Q: The target is a glycoside hydrolase family 19 catalytic domain-containing protein from Ramlibacter: MLGKLGVAPVTASEWSAAFACEVQPERFSAGLADVRPFVATFLHETGMLKTLAENMSYTAERICAVWPNRFPTIASARPYERDPRALANKVYGGRMGNTELDDGWNFRGRAAGITGRTNYAWLGDRWGQDLLVMPHMLEQPTFALAGSIHAWEGMLPDRHLSDQVKVRRIYNGGVIGLEHCQALYARGCKVIA

The starting design is a 63-residue minibinder: MFLHALLLGPGGYSDKDVEALLDDPEAFQVVKEMAENPDEVTEEVRERAKQLLEEVEEYEARQ

Predicted starting complex, target first:
Amino acid sequence: MLGKLGVAPVTASEWSAAFACEVQPERFSAGLADVRPFVATFLHETGMLKTLAENMSYTAERICAVWPNRFPTIASARPYERDPRALANKVYGGRMGNTELDDGWNFRGRAAGITGRTNYAWLGDRWGQDLLVMPHMLEQPTFALAGSIHAWEGMLPDRHLSDQVKVRRIYNGGVIGLEHCQALYARGCKVIA
Amino acid sequence: MFLHALLLGPGGYSDKDVEALLDDPEAFQVVKEMAENPDEVTEEVRERAKQLLEEVEEYEARQ
């Protein structure tokens, strides 16, 4: 029922088969109680299914706004303006296991925020897919959902699933996006059965 | 900050990982809560949170 959650009709049509295939209560340790907050988080993190990989084609001004400690001046950001590969390698390189050339770009955030070489490797082992060789698999709807379900189950126990403040704090390390996730969760409780 | 990027999977933490956590006080508090409270997250993630906090202590001791 993606349309009832606010997904645009064309997008909902494109994703309906993937959701029917992958987002089944039996894929989750707590069944339907997981599905509702998982869908809320997935929709929030993908911009209502509009993007499955970070868009890092930013102006120098945007770069400074997002990473003010890394880019204290417009001049320091200018070499990376509208160069998403260089920017990703600059800001993610040497973090999250990104020790190889292009790791920051190759293992940028995809699906519901799967980010970093270590996270991609862990997910791949858990799921049985070689995500270090094929990280772009997470840009396909069915794989994005399946991979994000595995990450969700690897982190969230059953006890917090109705508490969207706890879910957001655990998933994101804070409450950015909480209002949107709460609204999607509340609608999900009415339309996801 | 996507905490699952730091807390899912084995491996060491770089100084850059520690610095990113220290620059996000709310995320740092969540990691402390994970480490201190059983059943807050999966046991695998709780053990990773403890490891990350040990790395933070070692980093701070060398400053």
């Amino acid at each position: 029922m993606l349309g009832k959650l606010g997904v645009a009709p064309v997008t909902a049509s494109e994703w309906s088969a993937a959701f029917a295939c992958e987002v089944q209560p039996e894929r989750f340790s707590a069944g339907l109680a997981d599905v509702r907050p998982f869908v809320a988080t997935f929709l929030h993190e993908t911009g209502m299914l509009k993007t499955l990989a970070e868009n890092m084609s930013y102006t120098a001004e945007r770069i400074c706004a997002v990473w003010p400690n890394r880019f204290p001046t417009i001049a320091s950001a200018r070499p990376y303006e509208r160069d998403p590969r260089a920017l990703a390698n600059k800001v993610y390189g040497g973090r999250m296991g990104n020790t190889e050339l292009d790791d920051g770009w190759n293992f940028r955030g995809r699906a519901a925020g799967i980010t970093g070489r270590t996270n991609y490797a862990w997910l791949g082992d858990r799921w049985g897919q070689d995500l270090l060789v094929m990280p772009h698999m997470l840009e396909q709807p069915t794989f994005a959902l399946a991979g994000s379900i595995h990450a969700w189950e690897g982190m969230l126990p059953d006890r917090h699933l109705s508490d969207q403040v706890k879910v957001r704090r655990i998933y994101n390390g804070g409450v950015i996006g909480l209002e949107h996730c709460q609204a999607l969760y509340a609608r999900g409780c009415k339309v996801i059965a | 900050m996507f905490l699952h990027a730091l807390l899912l999977g084995p491996g060491g933490y770089s100084d850059k990982d520690v610095e990113a956590l220290l620059d996000d006080p709310e995320a740092f508090q969540v990691v402390k809560e994970m480490a201190e409270n059983p059943d807050e997250v999966t046991e695998e993630v709780r053990e990773r949170a403890k490891q990350l906090l040990e790395e933070v202590e070692e980093y701070e001791a060398r400053q």

How does it sit?

A: All structures and binding outcomes here are computed, not measured. The binder's first helix lies against target Gly113, Met155 and Tyr171, and its second against Gly94 to Met96. Its third meets target Arg169, Ile170 and Gly173, while the following loop and fourth helix reach Met155.

Q: The first mutant carries M1L, D39Q and E40K, all in binder loops. Met1 hydrogen-bonds to target Asn172, Asp39 touches Arg159, and Glu40 bonds to His160 and pairs with Lys166. How does it compare with the start?

A: It is predicted to bind far worse, so the start remains the working design. No reliable pose emerges, though Lys40 might repel target Lys166.

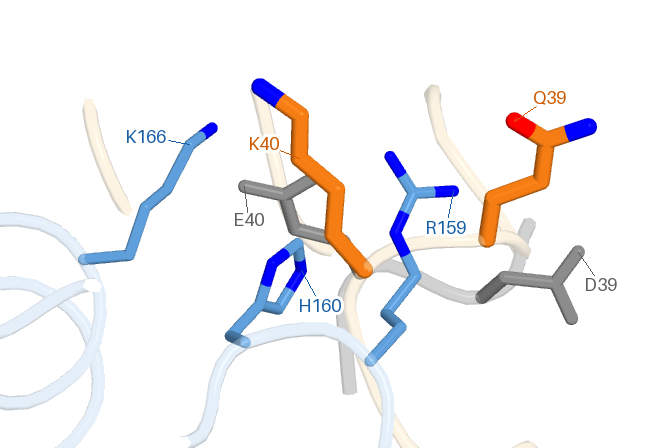
E40K and D39Q are overlaid on the earlier pose near target Arg159, His160 and Lys166, with old side chains gray, new ones orange and target residues blue. Each close-up shows one of several predicted models, with close polar atoms joined by dashes; some don't hold up in repeat predictions, and the text doesn't count them.

Q: Do L3G and E44Q affect binding? Leu3, in helix 1, touches target Gly173 and shares a backbone hydrogen bond with Tyr171. Glu44, in helix 4, bonds to target Trp122.

A: They seem to: predicted binding weakens greatly. The pose changes, Gly3 has no stable contact, and Gln44 bonds to target Asn119 while touching Trp122. Glycine may loosen the first helix.

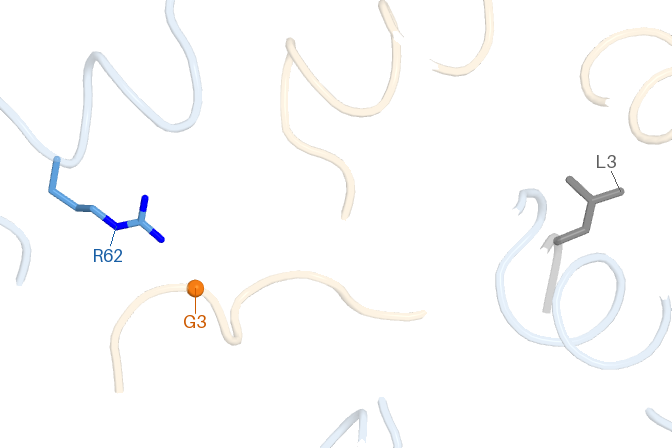
L3G is shown with target Arg62, the old binder overlaid on the new pose.

Q: Is complex formation favoured by H4L, D23E and E33L? His4, in helix 1, nestles against target Met155 and Tyr171, bonding to Gly113 and Asn119. Asp23, in helix 2, grazes target Asn69, and Glu33, in helix 3, pairs with Arg169.

A: Disfavoured, in the prediction. Glu23 rests on target Asn69, but neither leucine holds a contact, so lost polar interactions may be responsible.

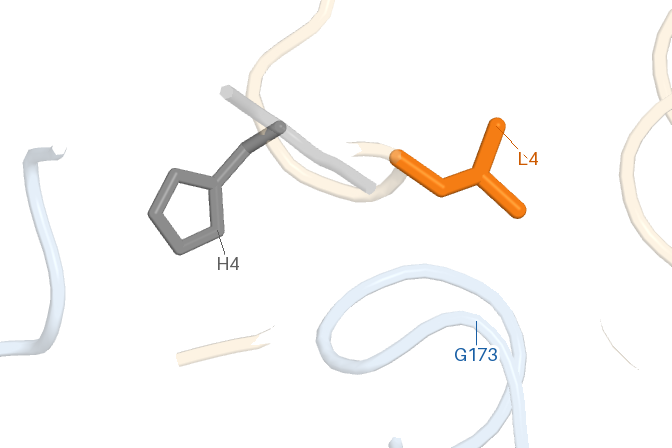
H4L is shown with target Gly173, the old binder overlaid on the new pose.

Q: Tell me if G9I and K16E compromise binding. Loop residue Gly9 grazes target Thr118 and Trp122; Lys16, in helix 2, lies against Gly94 and Arg95.

A: Yes, predicted binding suffers badly. Ile9 reaches target Met96 and Thr118, and Glu16 keeps only Arg95. Backbone bonds to target Asn172 and Gly173 disappear, perhaps outweighing the added packing.

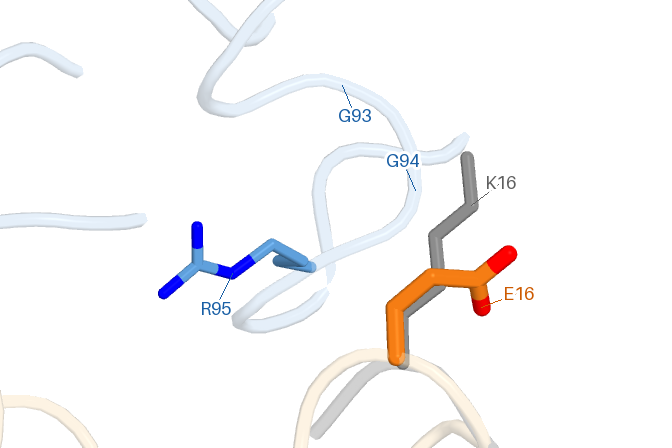
K16E is shown beside target Gly93, Gly94 and Arg95.

Q: What happens with A20V and V45S? Ala20, in helix 2, brushes target Arg95, and Val45, in helix 4, rests on Met155.

A: Predicted binding stays about level, and the working design is kept. Val20 gains packing on target Arg95 while Ser45 only skims Met155, so the changes may cancel.

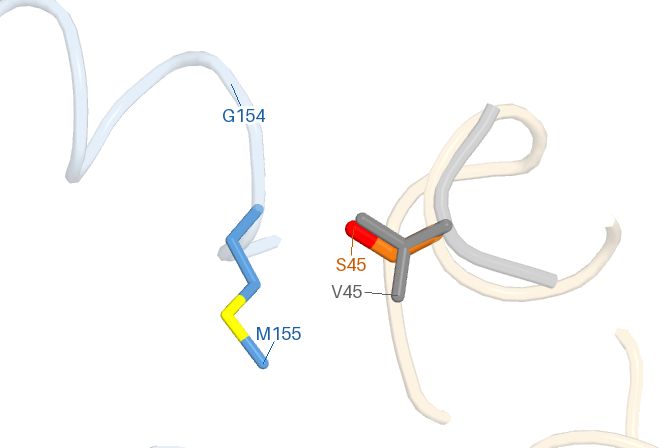
V45S is shown beside target Gly154 and Met155.

Q: How do L8M and K16F affect the bound state? Loop residue Leu8 sits among target Trp122, Ala151 and Met155, and Lys16 against Gly94 and Arg95.

A: The modelled complex is strongly destabilised. Both new residues keep those partners, and although His4 loses target Ile114, the contacts don't explain the drop.

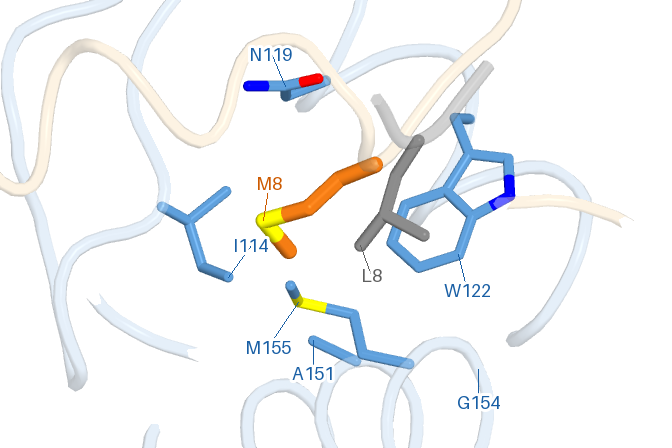
L8M is shown among target Trp122, Ala151 and Met155.

Q: L8Y changes that same leucine, and E26I replaces a helix 3 glutamate touching target Gly174. How does this mutant compare?

A: It is expected to bind far worse. Tyr8 bonds to target Met155's backbone but leaves Ala151, and Ile26 scarcely reaches Gly174. Tyrosine may fit this hydrophobic patch poorly.

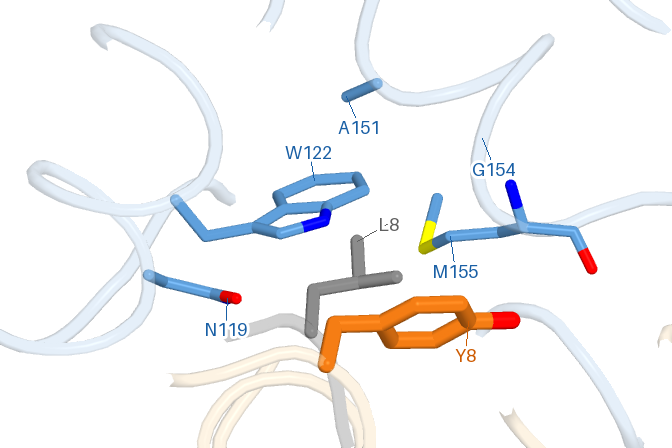
L8Y is shown among target Trp122, Ala151, Gly154 and Met155.

Q: Do H4F and V30F affect binding? His4 bonds to target Gly113 and Asn119, and Val30, in helix 3, touches Arg169 and Gly173.

A: Apparently: computed binding weakens sharply. Phe4 touches target Met155, Tyr171 and Asn172 without those bonds, and Phe30 adds Ile170. Binder Glu26 and Ala27 lose their contacts, suggesting that extra bulk displaces helix 3.

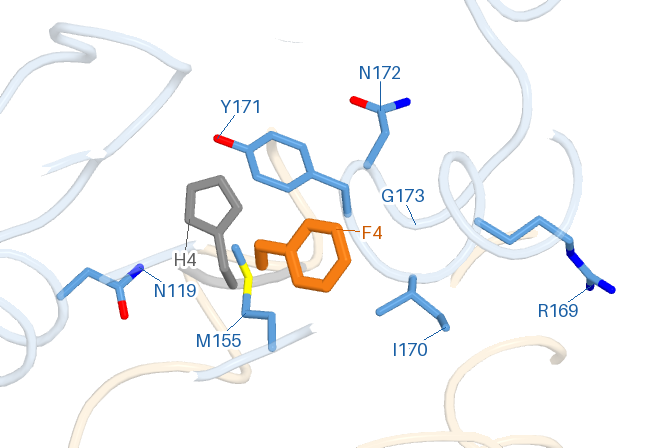
H4F is shown near target Met155, Tyr171 and Asn172.

Q: Is complex formation favoured by L8Y with D17F? Leu8 occupies the target's Trp122 patch; Asp17, in helix 2, touches target Arg95 and bonds to Met96's backbone.

A: It is predicted to be heavily disfavoured. There is no dependable pose to interpret, though phenylalanine's side chain cannot replace aspartate's hydrogen bond.

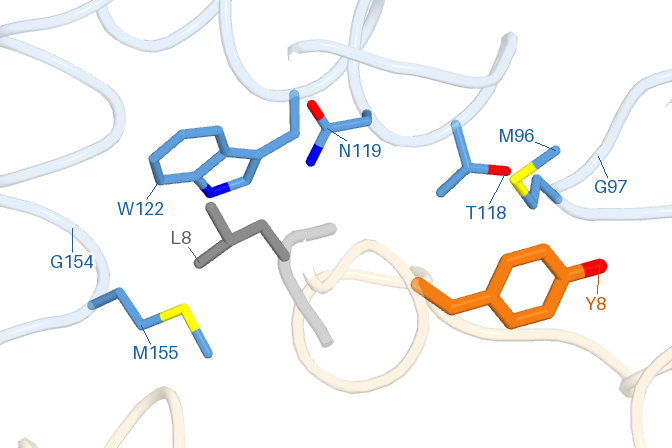
L8Y is overlaid on the earlier pose near target Asn119, Trp122 and Met155.

Q: Tell me if M1H and D24Y compromise binding. Met1 has its backbone bond to target Asn172, while loop residue Asp24 makes no lasting contact.

A: They don't; predicted binding strengthens, and this becomes the working design. His1 still bonds to target Asn172, and Tyr24 stays unengaged. Leu3 gains target Met155 and Leu7 gains Met96 and Thr118, while His4 loses its Gly113 bond. Resettling of helix 1 may help, but neither mutation can be credited alone.

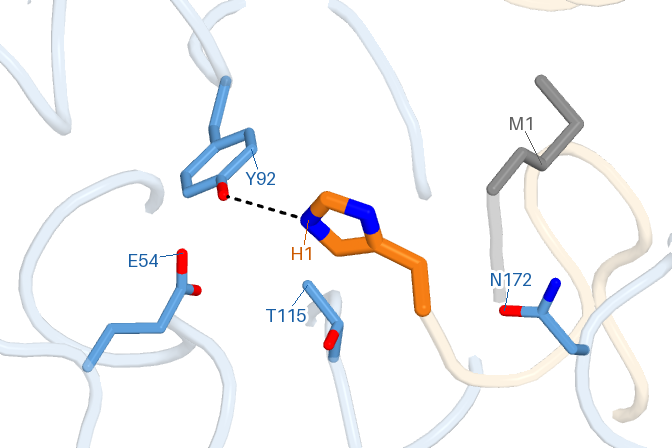
M1H is shown near target Glu54, Tyr92, Thr115 and Asn172, the old binder overlaid on the new pose.

Q: What happens when that design carries H1F, G9V and E26Y? His1 bonds to target Asn172, Gly9 skims Thr118, Asn119 and Trp122, and Glu26 touches Gly174 and bonds to Val175's backbone.

A: Predicted binding deteriorates greatly. No trustworthy pose results, so contacts cannot say why.

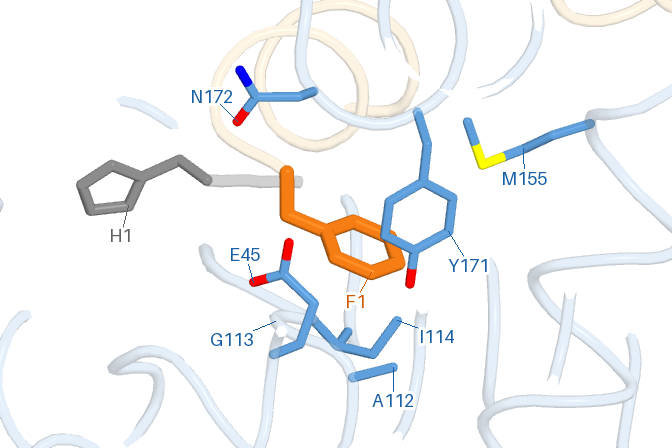
H1F is overlaid on the earlier pose near target Glu45, Gly113, Tyr171 and Asn172.

Q: How would you characterise the impact of H1Y and V41I? His1 has that Asn172 bond, and loop residue Val41 leans on target Ile170.

A: The modelled bound state is destabilised. Ile41 keeps its partner, but Tyr1 only brushes the target, and binder Asp39 and Thr42 lose backbone bonds. The larger side chains may disturb their neighbours.

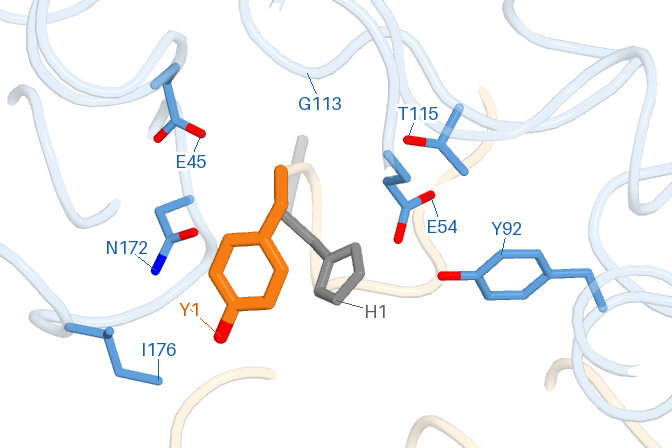
H1Y is shown near target Glu45, Gly113, Asn172 and Ile176.

Q: Following H4M, L7Y and K16R, how does the binder compare? In the working design, His4 grazes target Arg95 and Asn172, Leu7 in helix 1 touches Met96 and Thr118, and Lys16 touches Gly94.

A: It is predicted to bind worse. Met4 skims target Arg95, and Tyr7 bonds to it but loses Thr118. Arg16 bonds to target Gly93 yet approaches Arg70, so repulsion may contribute.

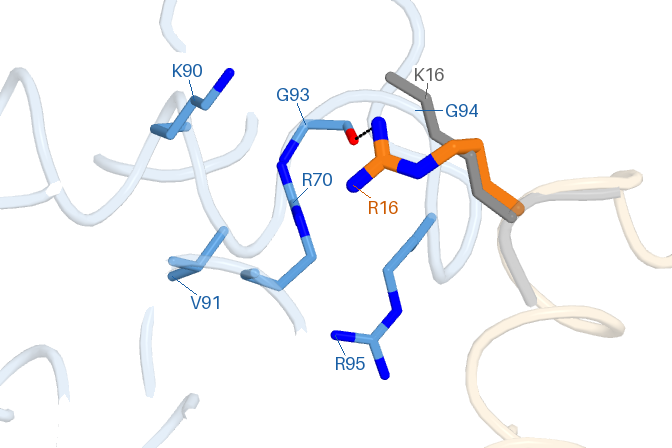
K16R is shown near target Arg70, Gly93, Gly94 and Arg95.

Q: Do H1G, Y24N and E40M affect binding? His1 bonds to target Asn172, Tyr24 has no stable partner, and Glu40 forms a salt bridge with target Lys166.

A: They seem to: predicted binding improves, and all three enter the working design. Gly1 touches the target lightly, Asn24 stays free, and Met40 rests on target Ile170. Binder Phe2 now makes the backbone bond to Asn172. A less crowded terminus and hydrophobic packing may together outweigh the lost salt bridge.

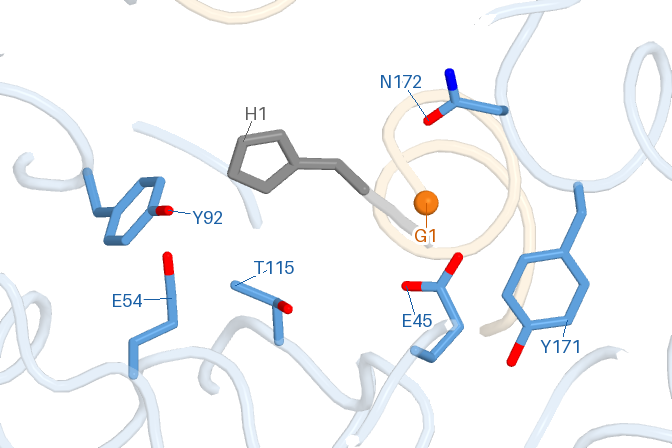
H1G is shown near target Glu45, Tyr171 and Asn172.

Q: Is complex formation favoured by A27I and M34Q, both in helix 3? Ala27 touches target Gly173 and shares a backbone bond with it, while Met34 lies on Ile170.

A: Strongly disfavoured, by prediction. Ile27 keeps the touch but loses the bond, Gln34 hardly reaches target Ile170, and helix 1 loses backbone bonds to Tyr171 and Asn172. Bulk at 27 and polarity at 34 may both spoil the fit.

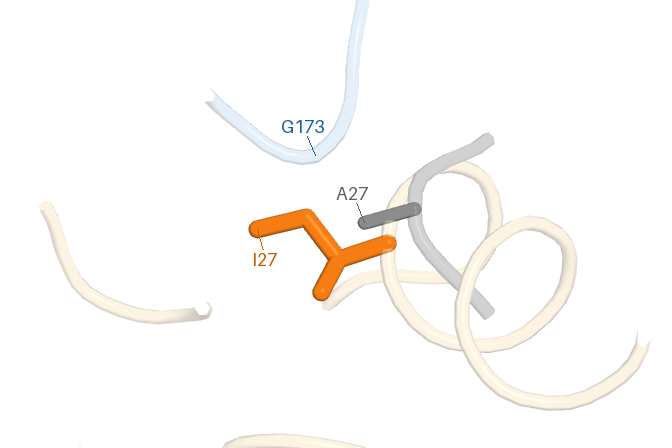
A27I is shown beside target Gly173.

Q: Which design is best overall?

A: The one carrying M1G, D24N and E40M relative to the start, with far better predicted binding and a confidently modelled interface: GFLHALLLGPGGYSDKDVEALLDNPEAFQVVKEMAENPDMVTEEVRERAKQLLEEVEEYEARQ

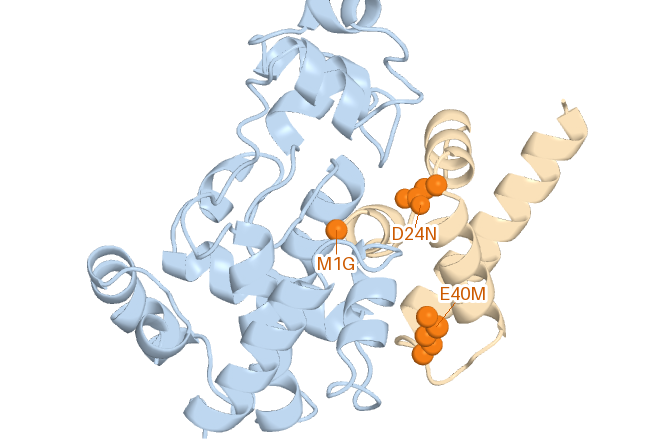
The final complex shows the target in pale blue and the binder in pale orange, with changed side chains as orange spheres.

Q: What does this target want from a binder?

A: The predictions favour close backbone pairing: binder residues 2 to 4 with target Tyr171 and Asn172, Ala27 with Gly173, and Thr42 with Met155. Moderately sized hydrophobic side chains surround these bonds, with binder Leu8 on target Trp122 and Ala151, and Met34, Met40 and Val41 around target Ile170. Binder His4 lies against target Met155 and Tyr171, while the acidic Asp17, Glu33 and Asp39 meet target arginines.

They disfavour large aromatics at binder position 1, glycine at 3, bulk at 27 or 30, and replacing His4, Leu8 or Lys16. Every mutant combines mutations, so these preferences remain inferences.